# Side-chain replacements in a minibinder against a RelE/ParE family toxin

An arginine, set in a loop right beside a glutamate, marks the site examined here on a type II toxin-antitoxin system RelE/ParE family toxin. The binder was a 64-residue, three-helix miniprotein, and each mutant was compared with the working design, the best variant up to that point. Every structure was predicted and every outcome inferred from those predictions, with nothing measured.

Target sequence: MSPKRGDRVTVPPPDDEWDVRFGTSEAVRGWEELCRLALSNTRRCLEALRSEPRSRSNHERQHRLRGDLATHQHNGRNLEQWEYEVTSGGRVRYVINDDDRTIWIVYASPRHPKDTDR

Starting binder sequence: MLSDYQKFRLEKIISWIKKNGDPQDDINEFIKALKEIKAGKGAEFEGSEEEKLQFEEFKKKLKQ

Co-folded model of the target and the binder:
């Protein structure tokens, strides 16, 4: 689709960039909260997901989840699930679909998830 | 006095600041963490299983 007058100016993404999409309504709301509270870090999160969703150099922010959270069902598929630490309490969880090179954000919140207590 | 978990959180944010240069949001996160500590919050672990493994490793380094 060609750009039209009034559209935001963009460039095509590089071929090796991942396509990042929202997988749940909860993730949309939590992402918007993260943008209001920590916009710079949230942008950095998006950039990391686009370029290195399985980063091996960013262990203190990005890590694959384990146990019951190691996979997450998305559109009938169990995909590996990762977590990005946006802030000290804010988290983004995402799943990786290698087939179409898409990252689905399935959880976002400025508040710590309570996985280990319940 | 800081709990072990509060020490872990502060050290992690410091590490973020060192590795990512001087991003304003990470500095703001450090300040926010200090305010939460002064308000008596955040003393108990909250997080994923991976974060718990990191915290247990951190606690081993604190034993002395």
């Amino acid at each position: 689709m060609s750009p039209k007058r009034g559209d935001r100016v963009t460039v095509p993404p590089p071929d090796d960039e991942w396509d990042v999409r929202f997988g749940t309504s909860e993730a949309v709301r939590g992402w918007e909260e993260l943008c209001r509270l920590a916009l710079s870090n949230t942008r950095r999160c998006l950039e990391a997901l686009r370029s290195e969703p399985r980063s091996r150099s960013n262990h203190e922010r990005q890590h694959r989840l384990r146990g019951d959270l190691a996979t997450h069902q998305h559109n009938g598929r169990n995909l590996e699930q990762w977590e990005y630490e946006v802030t000290s309490g804010g988290r983004v969880r995402y799943v990786i679909n290698d087939d179409d090179r898409t990252i689905w954000i399935v959880y976002a919140s400025p508040r710590h998830p309570k996985d280990t207590d319940r | 006095m800081l709990s072990d978990y509060q020490k872990f959180r502060l050290e992690k944010i410091i590490s973020w600041i060192k590795k990512n240069g001087d991003p304003q949001d990470d500095i703001n996160e450090f300040i926010k963490a200090l305010k939460e500590i002064k308000a008596g919050k955040g003393a108990e672990f909250e997080g994923s299983e991976e974060e718990k493994l990191q915290f247990e490793e951190f606690k081993k380094k604190l034993k002395q």

## G to P at position 21

Replacing G with P at binder position 21 was predicted to be strongly beneficial, and this mutant became the working design. The starting binder had no reliable placement on the toxin, whereas P21, in the loop after helix 1, rested against target R44. Proline restricts a backbone that glycine leaves flexible, so it may have steadied the loop while adding a contact surface.

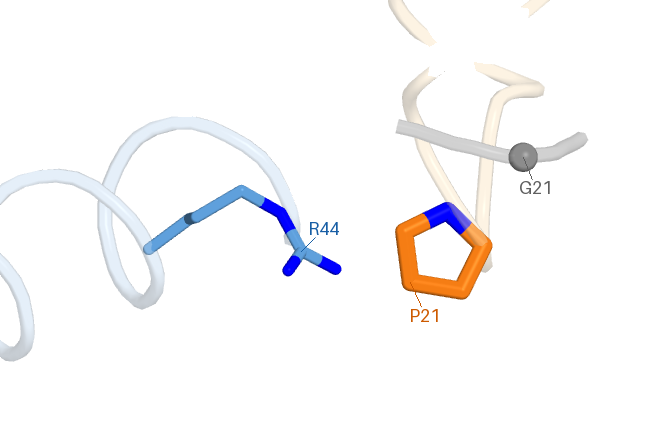
G to P at position 21 beside target R44, with the old side chain gray, the new one orange and target residues blue. Throughout, dashed lines are the polar contacts of just the one model drawn; the text counts only contacts that most of the models share.

## K to Y at position 12

The mutant with K to Y at position 12 scored far below the working design. In helix 1, K12 had lain against target E60 and formed a salt bridge with target E85. With tyrosine the binder's placement became uncertain, plausibly because a neutral ring could not supply the charge pairing.

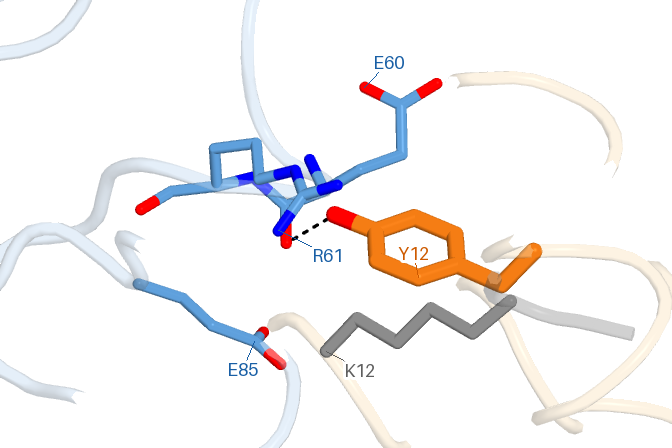
K to Y at position 12, with target E60, R61 and E85.

## P to Q at position 21

P to Q at position 21 was predicted to be deleterious. Glutamine made no consistent contact where proline had met target R44, and the binder's neighboring N20 lost its hydrogen bonds to target N41 and R44. That suggested proline also helped position the residue before it.

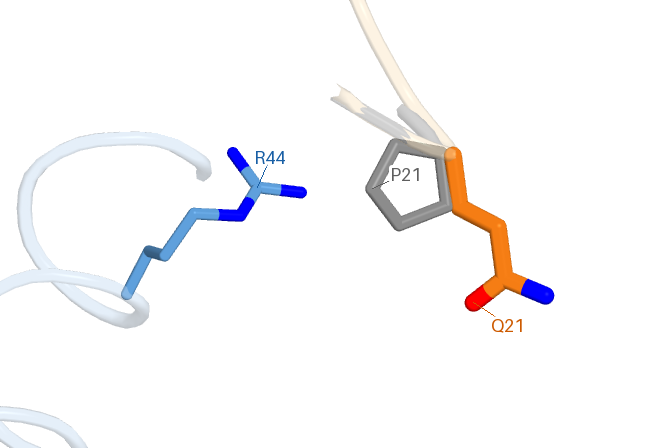
P to Q at position 21, with target R44.

## E to R at position 29

Changing E to R at position 29 put the mutant far below the working design. From helix 2, E29 had leaned on target T87 and hydrogen bonded to both the backbone and side chain of target S88. The arginine mutant could not be placed reliably, perhaps because a long, positive hydrogen-bond donor had replaced an acceptor.

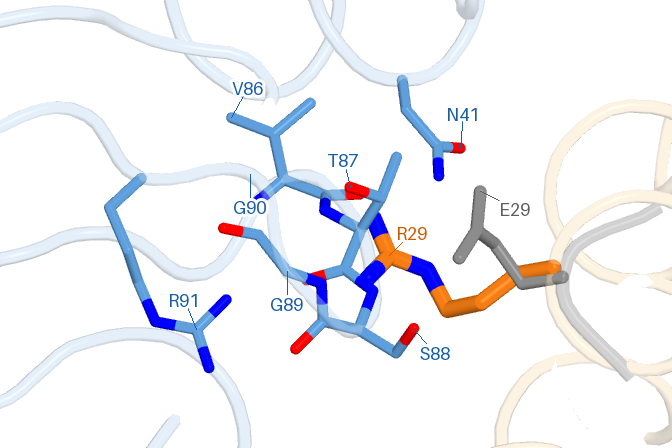
E to R at position 29, overlaid on the earlier pose near target T87, S88 and R91.

## W to N at position 16

The prediction for W to N at position 16 was strongly deleterious. This helix 1 tryptophan had covered target R61, E85, T87 and S88 while hydrogen bonding to the backbone of target E60. Asparagine left no well-defined complex, probably being too small to span that surface.

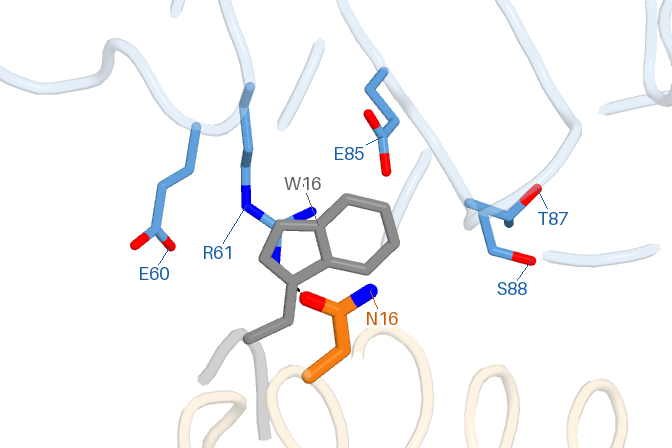
W to N at position 16, with target E60, R61, E85, T87 and S88.

## G to K at position 47

G to K at position 47 was predicted to be neutral. Neither residue made a lasting target contact from this binder loop. Binder Q54 lost a hydrogen bond to the backbone of target H59, at no evident cost, and the working design kept its glycine.

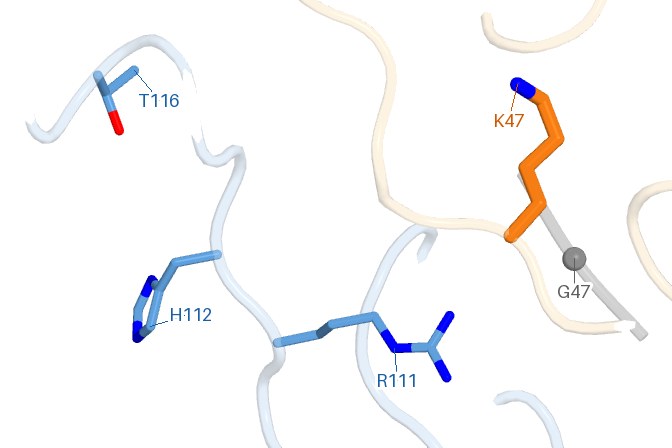
G to K at position 47, with target R111, H112 and T116.

## E to L at position 29

With E to L at position 29, the mutant scored below the working design. Leucine still touched target T87 but could not hydrogen bond to S88, the likeliest cause of the drop. Other contacts changed too: binder K12 approached the like-charged target R91, while binder E51 moved off target E83 and E85.

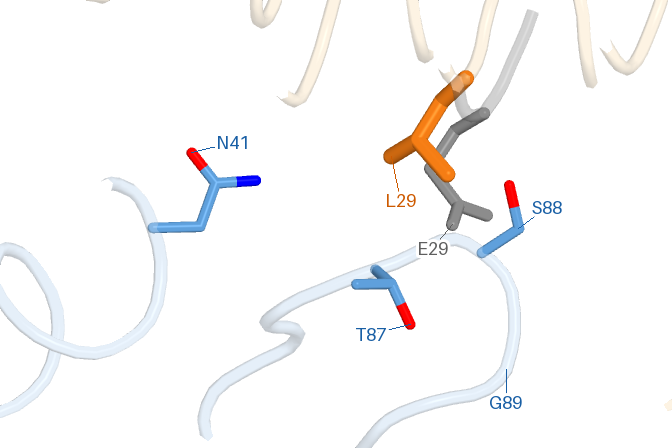
E to L at position 29, with target N41, T87, S88 and G89.

## K to N at position 12

K to N at position 12 was predicted to be highly deleterious. The lysine's contacts with target E60 and E85 gave way to an uncertain arrangement. Taken with tyrosine, this suggested that the acidic patch preferred a long, positive side chain to a merely polar one.

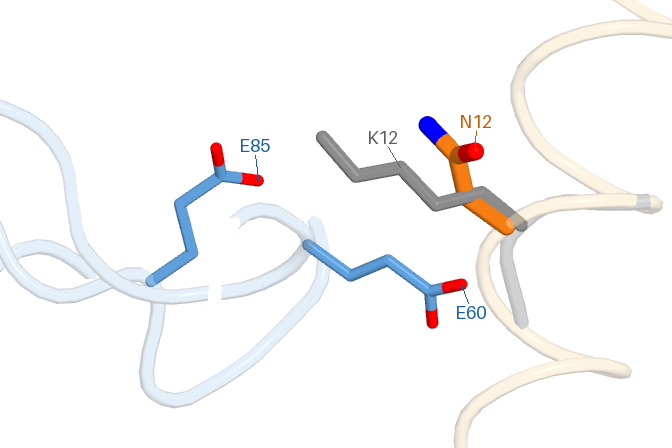
K to N at position 12, overlaid on the earlier pose near target E60 and E85.

## D to A at position 22

The replacement of D with A at position 22 scored below the working design. The loop aspartate had hydrogen bonded to target S40, whereas alanine only grazed target N41. The binder shifted, its W16 losing the hydrogen bond to the target E60 backbone and its E29 losing one to target S88. The aspartate may therefore have helped hold the wider interface in register.

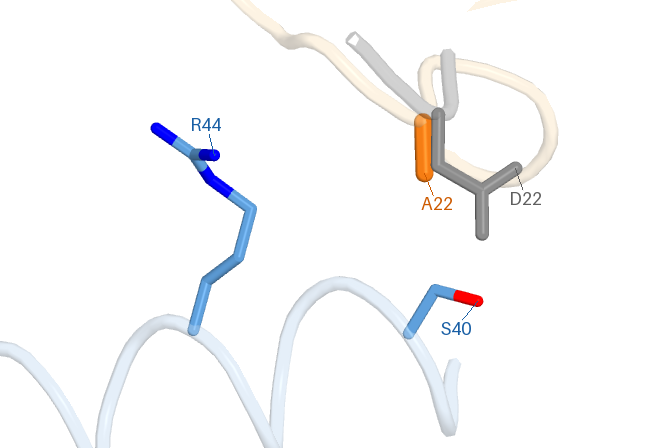
D to A at position 22, with target S40 and R44.

## D to E at position 26

D to E at position 26 came out far below the working design. In helix 2, D26 had made a hydrogen bond to target N41 and a salt bridge with target R61. Glutamate preserved the charge, yet the binder had no dependable placement, so one extra methylene probably carried the carboxylate out of position.

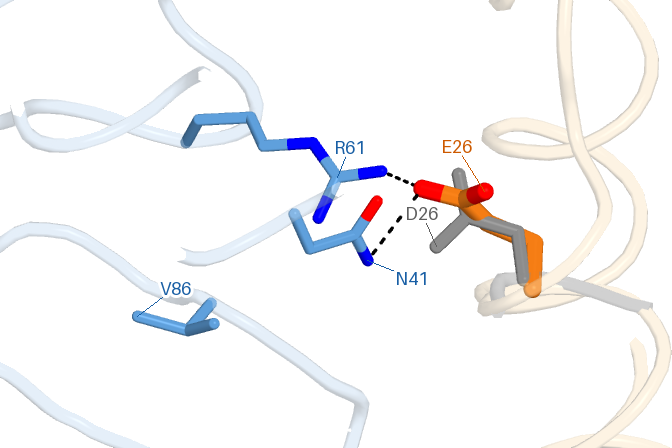
D to E at position 26, with target N41, R61 and V86.

## D to Y at position 22

A large deleterious effect was predicted for D to Y at position 22. The aspartate that had bonded to target S40 was gone, and no convincing complex emerged. Since alanine had cost less, the ring's bulk may have added a penalty of its own.

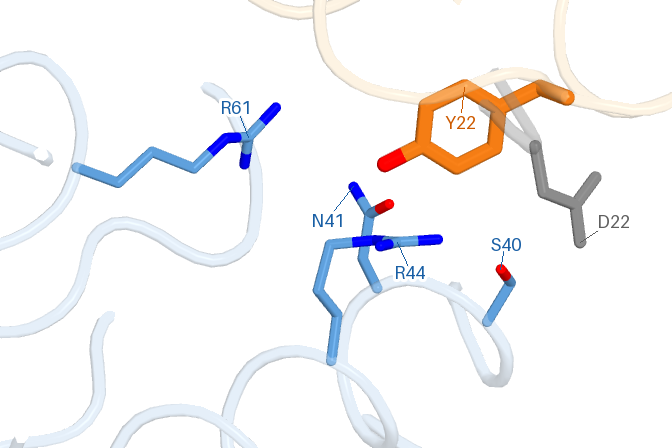
D to Y at position 22, overlaid on the earlier pose near target S40, N41, R44 and R61.

## D to I at position 25

The mutant carrying D to I at position 25 scored far below the working design. Early in helix 2, D25 had nestled against target A38 and N41 and hydrogen bonded to the backbone of S40 and N41. Carboxylates suit the exposed amides in a helix's first turn, which the target appeared to offer here. Isoleucine's side chain cannot accept such bonds, and the binder's position became unresolved.

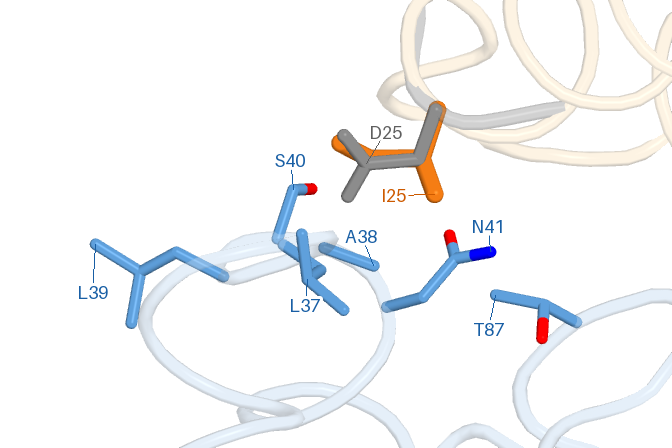
D to I at position 25, overlaid on the earlier pose near target A38, L39, S40 and N41.

## W to D at position 16

W to D at position 16 was predicted to be strongly deleterious. The ring's broad contact was removed, and no trustworthy docking remained. Besides being small, aspartate would have brought negative charge close to target E60 and E85.

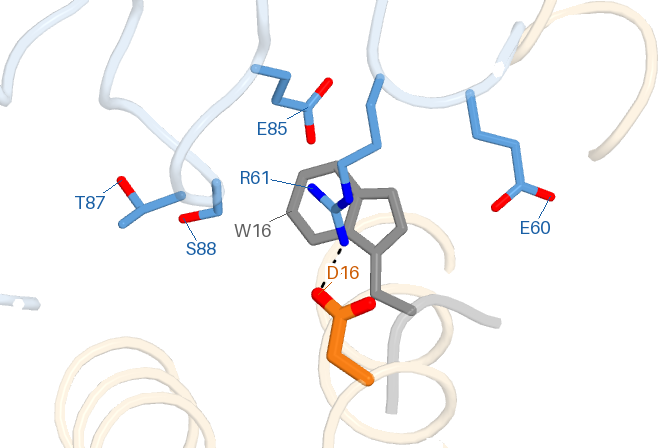
W to D at position 16, with target E60, R61, E85, T87 and S88.

## D to N at position 25

Exchanging D for N at position 25 gave a mutant that scored below the working design. Asparagine left target A38, S40 and N41, instead touching and hydrogen bonding to target T87 and the P110 backbone. In the shifted complex, binder S15, W16 and K19 all lost polar contacts with target E60. Because the two side chains are nearly the same shape, the charge seemed to matter for the original placement.

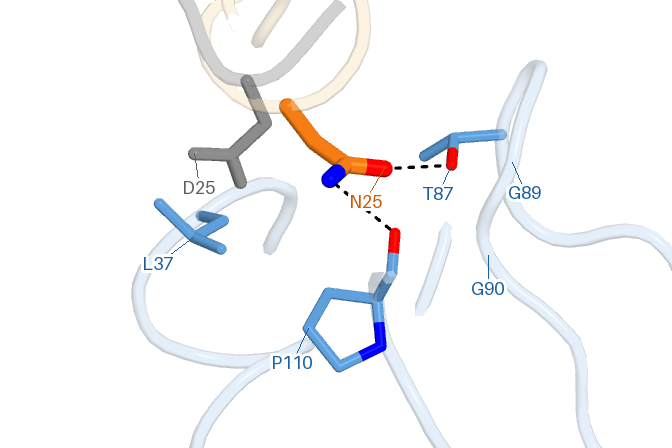
D to N at position 25, with the old binder overlaid on the new pose near target L37, T87 and P110.

## W to R at position 16

W to R at position 16 was predicted to be deleterious. Arginine kept the hydrogen bond to the target E60 backbone and formed a salt bridge with target E85. However, it lay against the like-charged target R61 and no longer covered T87 or S88. Its length and donor groups may explain why it cost less than asparagine or aspartate.

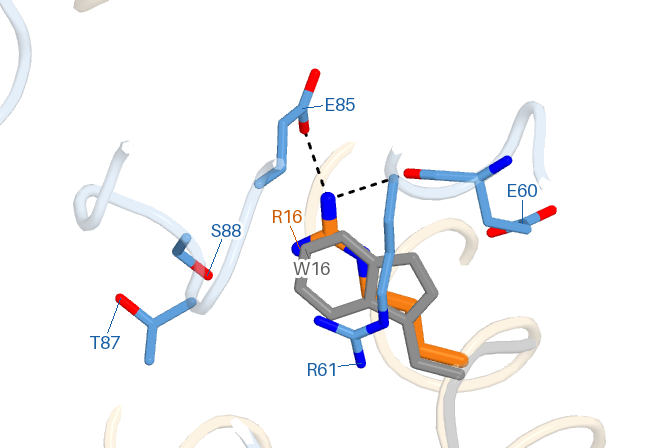
W to R at position 16, with target E60, R61, E85, T87 and S88.

## E to H at position 29

E to H at position 29 scored far below the working design. Where glutamate had engaged target T87 and S88, histidine gave no settled binding mode. Its rigid, largely neutral ring presumably could not reproduce the carboxylate's hydrogen bonds.

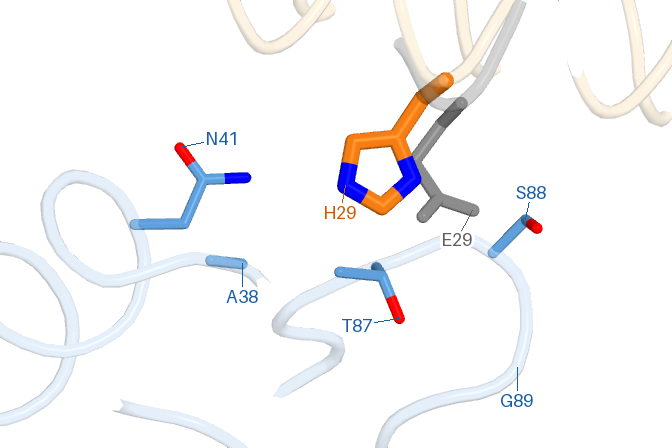
E to H at position 29, overlaid on the earlier pose near target N41, T87, S88 and G89.

## E to D at position 29

E to D at position 29 was predicted to be highly beneficial, and it joined P21 in the working design. Aspartate retained the contact with target T87 and the hydrogen bonds to the S88 backbone and side chain, and now also sat snugly against S88. The contacts changed little for so large a gain, though a shorter, less flexible side chain may have held the same bonds more securely.

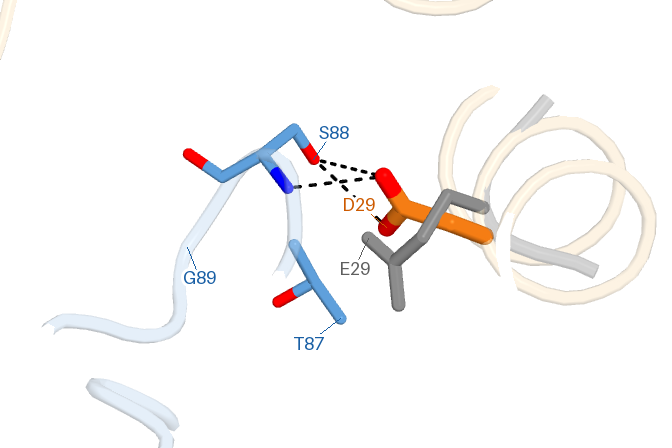
E to D at position 29, with target T87, S88 and G89.

## D to T at position 25

D to T at position 25 fell far below the updated working design. There, D25 had hydrogen bonded to the backbone of target L39 as well as S40 and N41. The threonine mutant lacked a reliable placement, suggesting that a hydroxyl on a branched side chain was no substitute for the carboxylate.

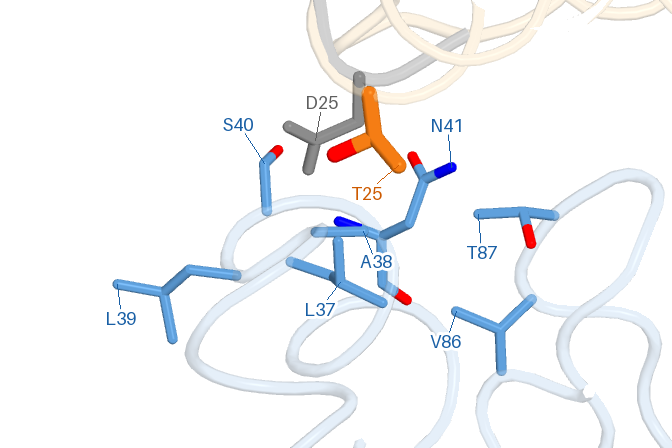
D to T at position 25, overlaid on the earlier pose near target A38, L39, S40 and N41.

## W to E at position 16

For W to E at position 16, the predicted effect was severely deleterious. Without the tryptophan across target R61, E85, T87 and S88, the complex was poorly defined. Glutamate's extra reach over aspartate brought no rescue, consistent with a need for a broad side chain and with repulsion from target E60 and E85.

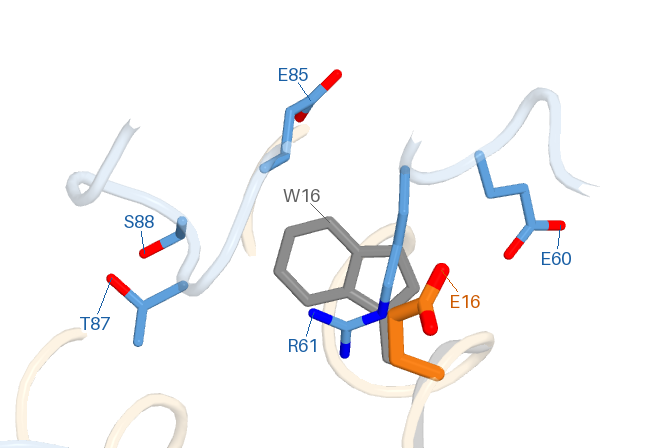
W to E at position 16, with target E60, R61, E85, T87 and S88.

## G to P at position 21 with E to D at position 29

The best design combined these two replacements, scored far above the start and had a confidently predicted interface.

Final binder sequence: MLSDYQKFRLEKIISWIKKNPDPQDDINDFIKALKEIKAGKGAEFEGSEEEKLQFEEFKKKLKQ

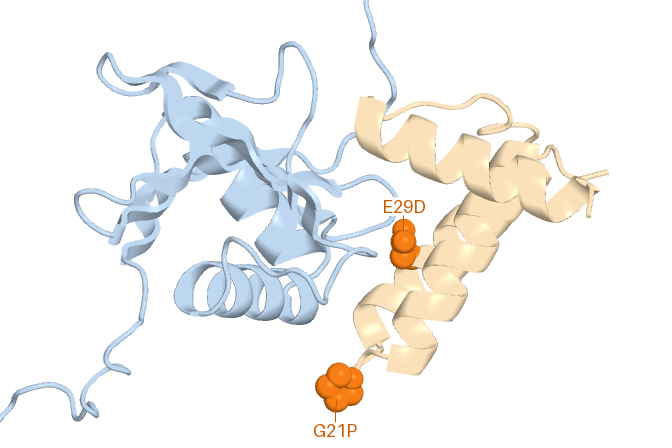
The whole final complex, with the target pale blue, the binder pale orange and the side chains that differ from the start as orange spheres.

## What this target wants from a binder

In helix 1, the predictions favored tryptophan at position 16, spanning the target's E60 and R61 loop and its E85 to S88 segment, and lysine at position 12 to pair with target E85. In the following loop they favored proline at 21 against target R44 and aspartate at 22 for target S40.

In helix 2 they favored short acidic side chains: D25 for the target backbone from L39 to N41, D26 for target N41 and R61, and D29 for target T87 and S88. Binder K19, E46, E50 and E51 added modelled salt bridges to target E60, R111, R66 and R91 respectively, although those binder positions were never varied.

The predictions argued against small or charged residues at 16, neutral ones at 12 or 25, flexibility at 21, alanine or especially tyrosine at 22, and hydrophobic or basic side chains at 29. Length appeared to count alongside charge, since aspartate scored far above glutamate at both 26 and 29.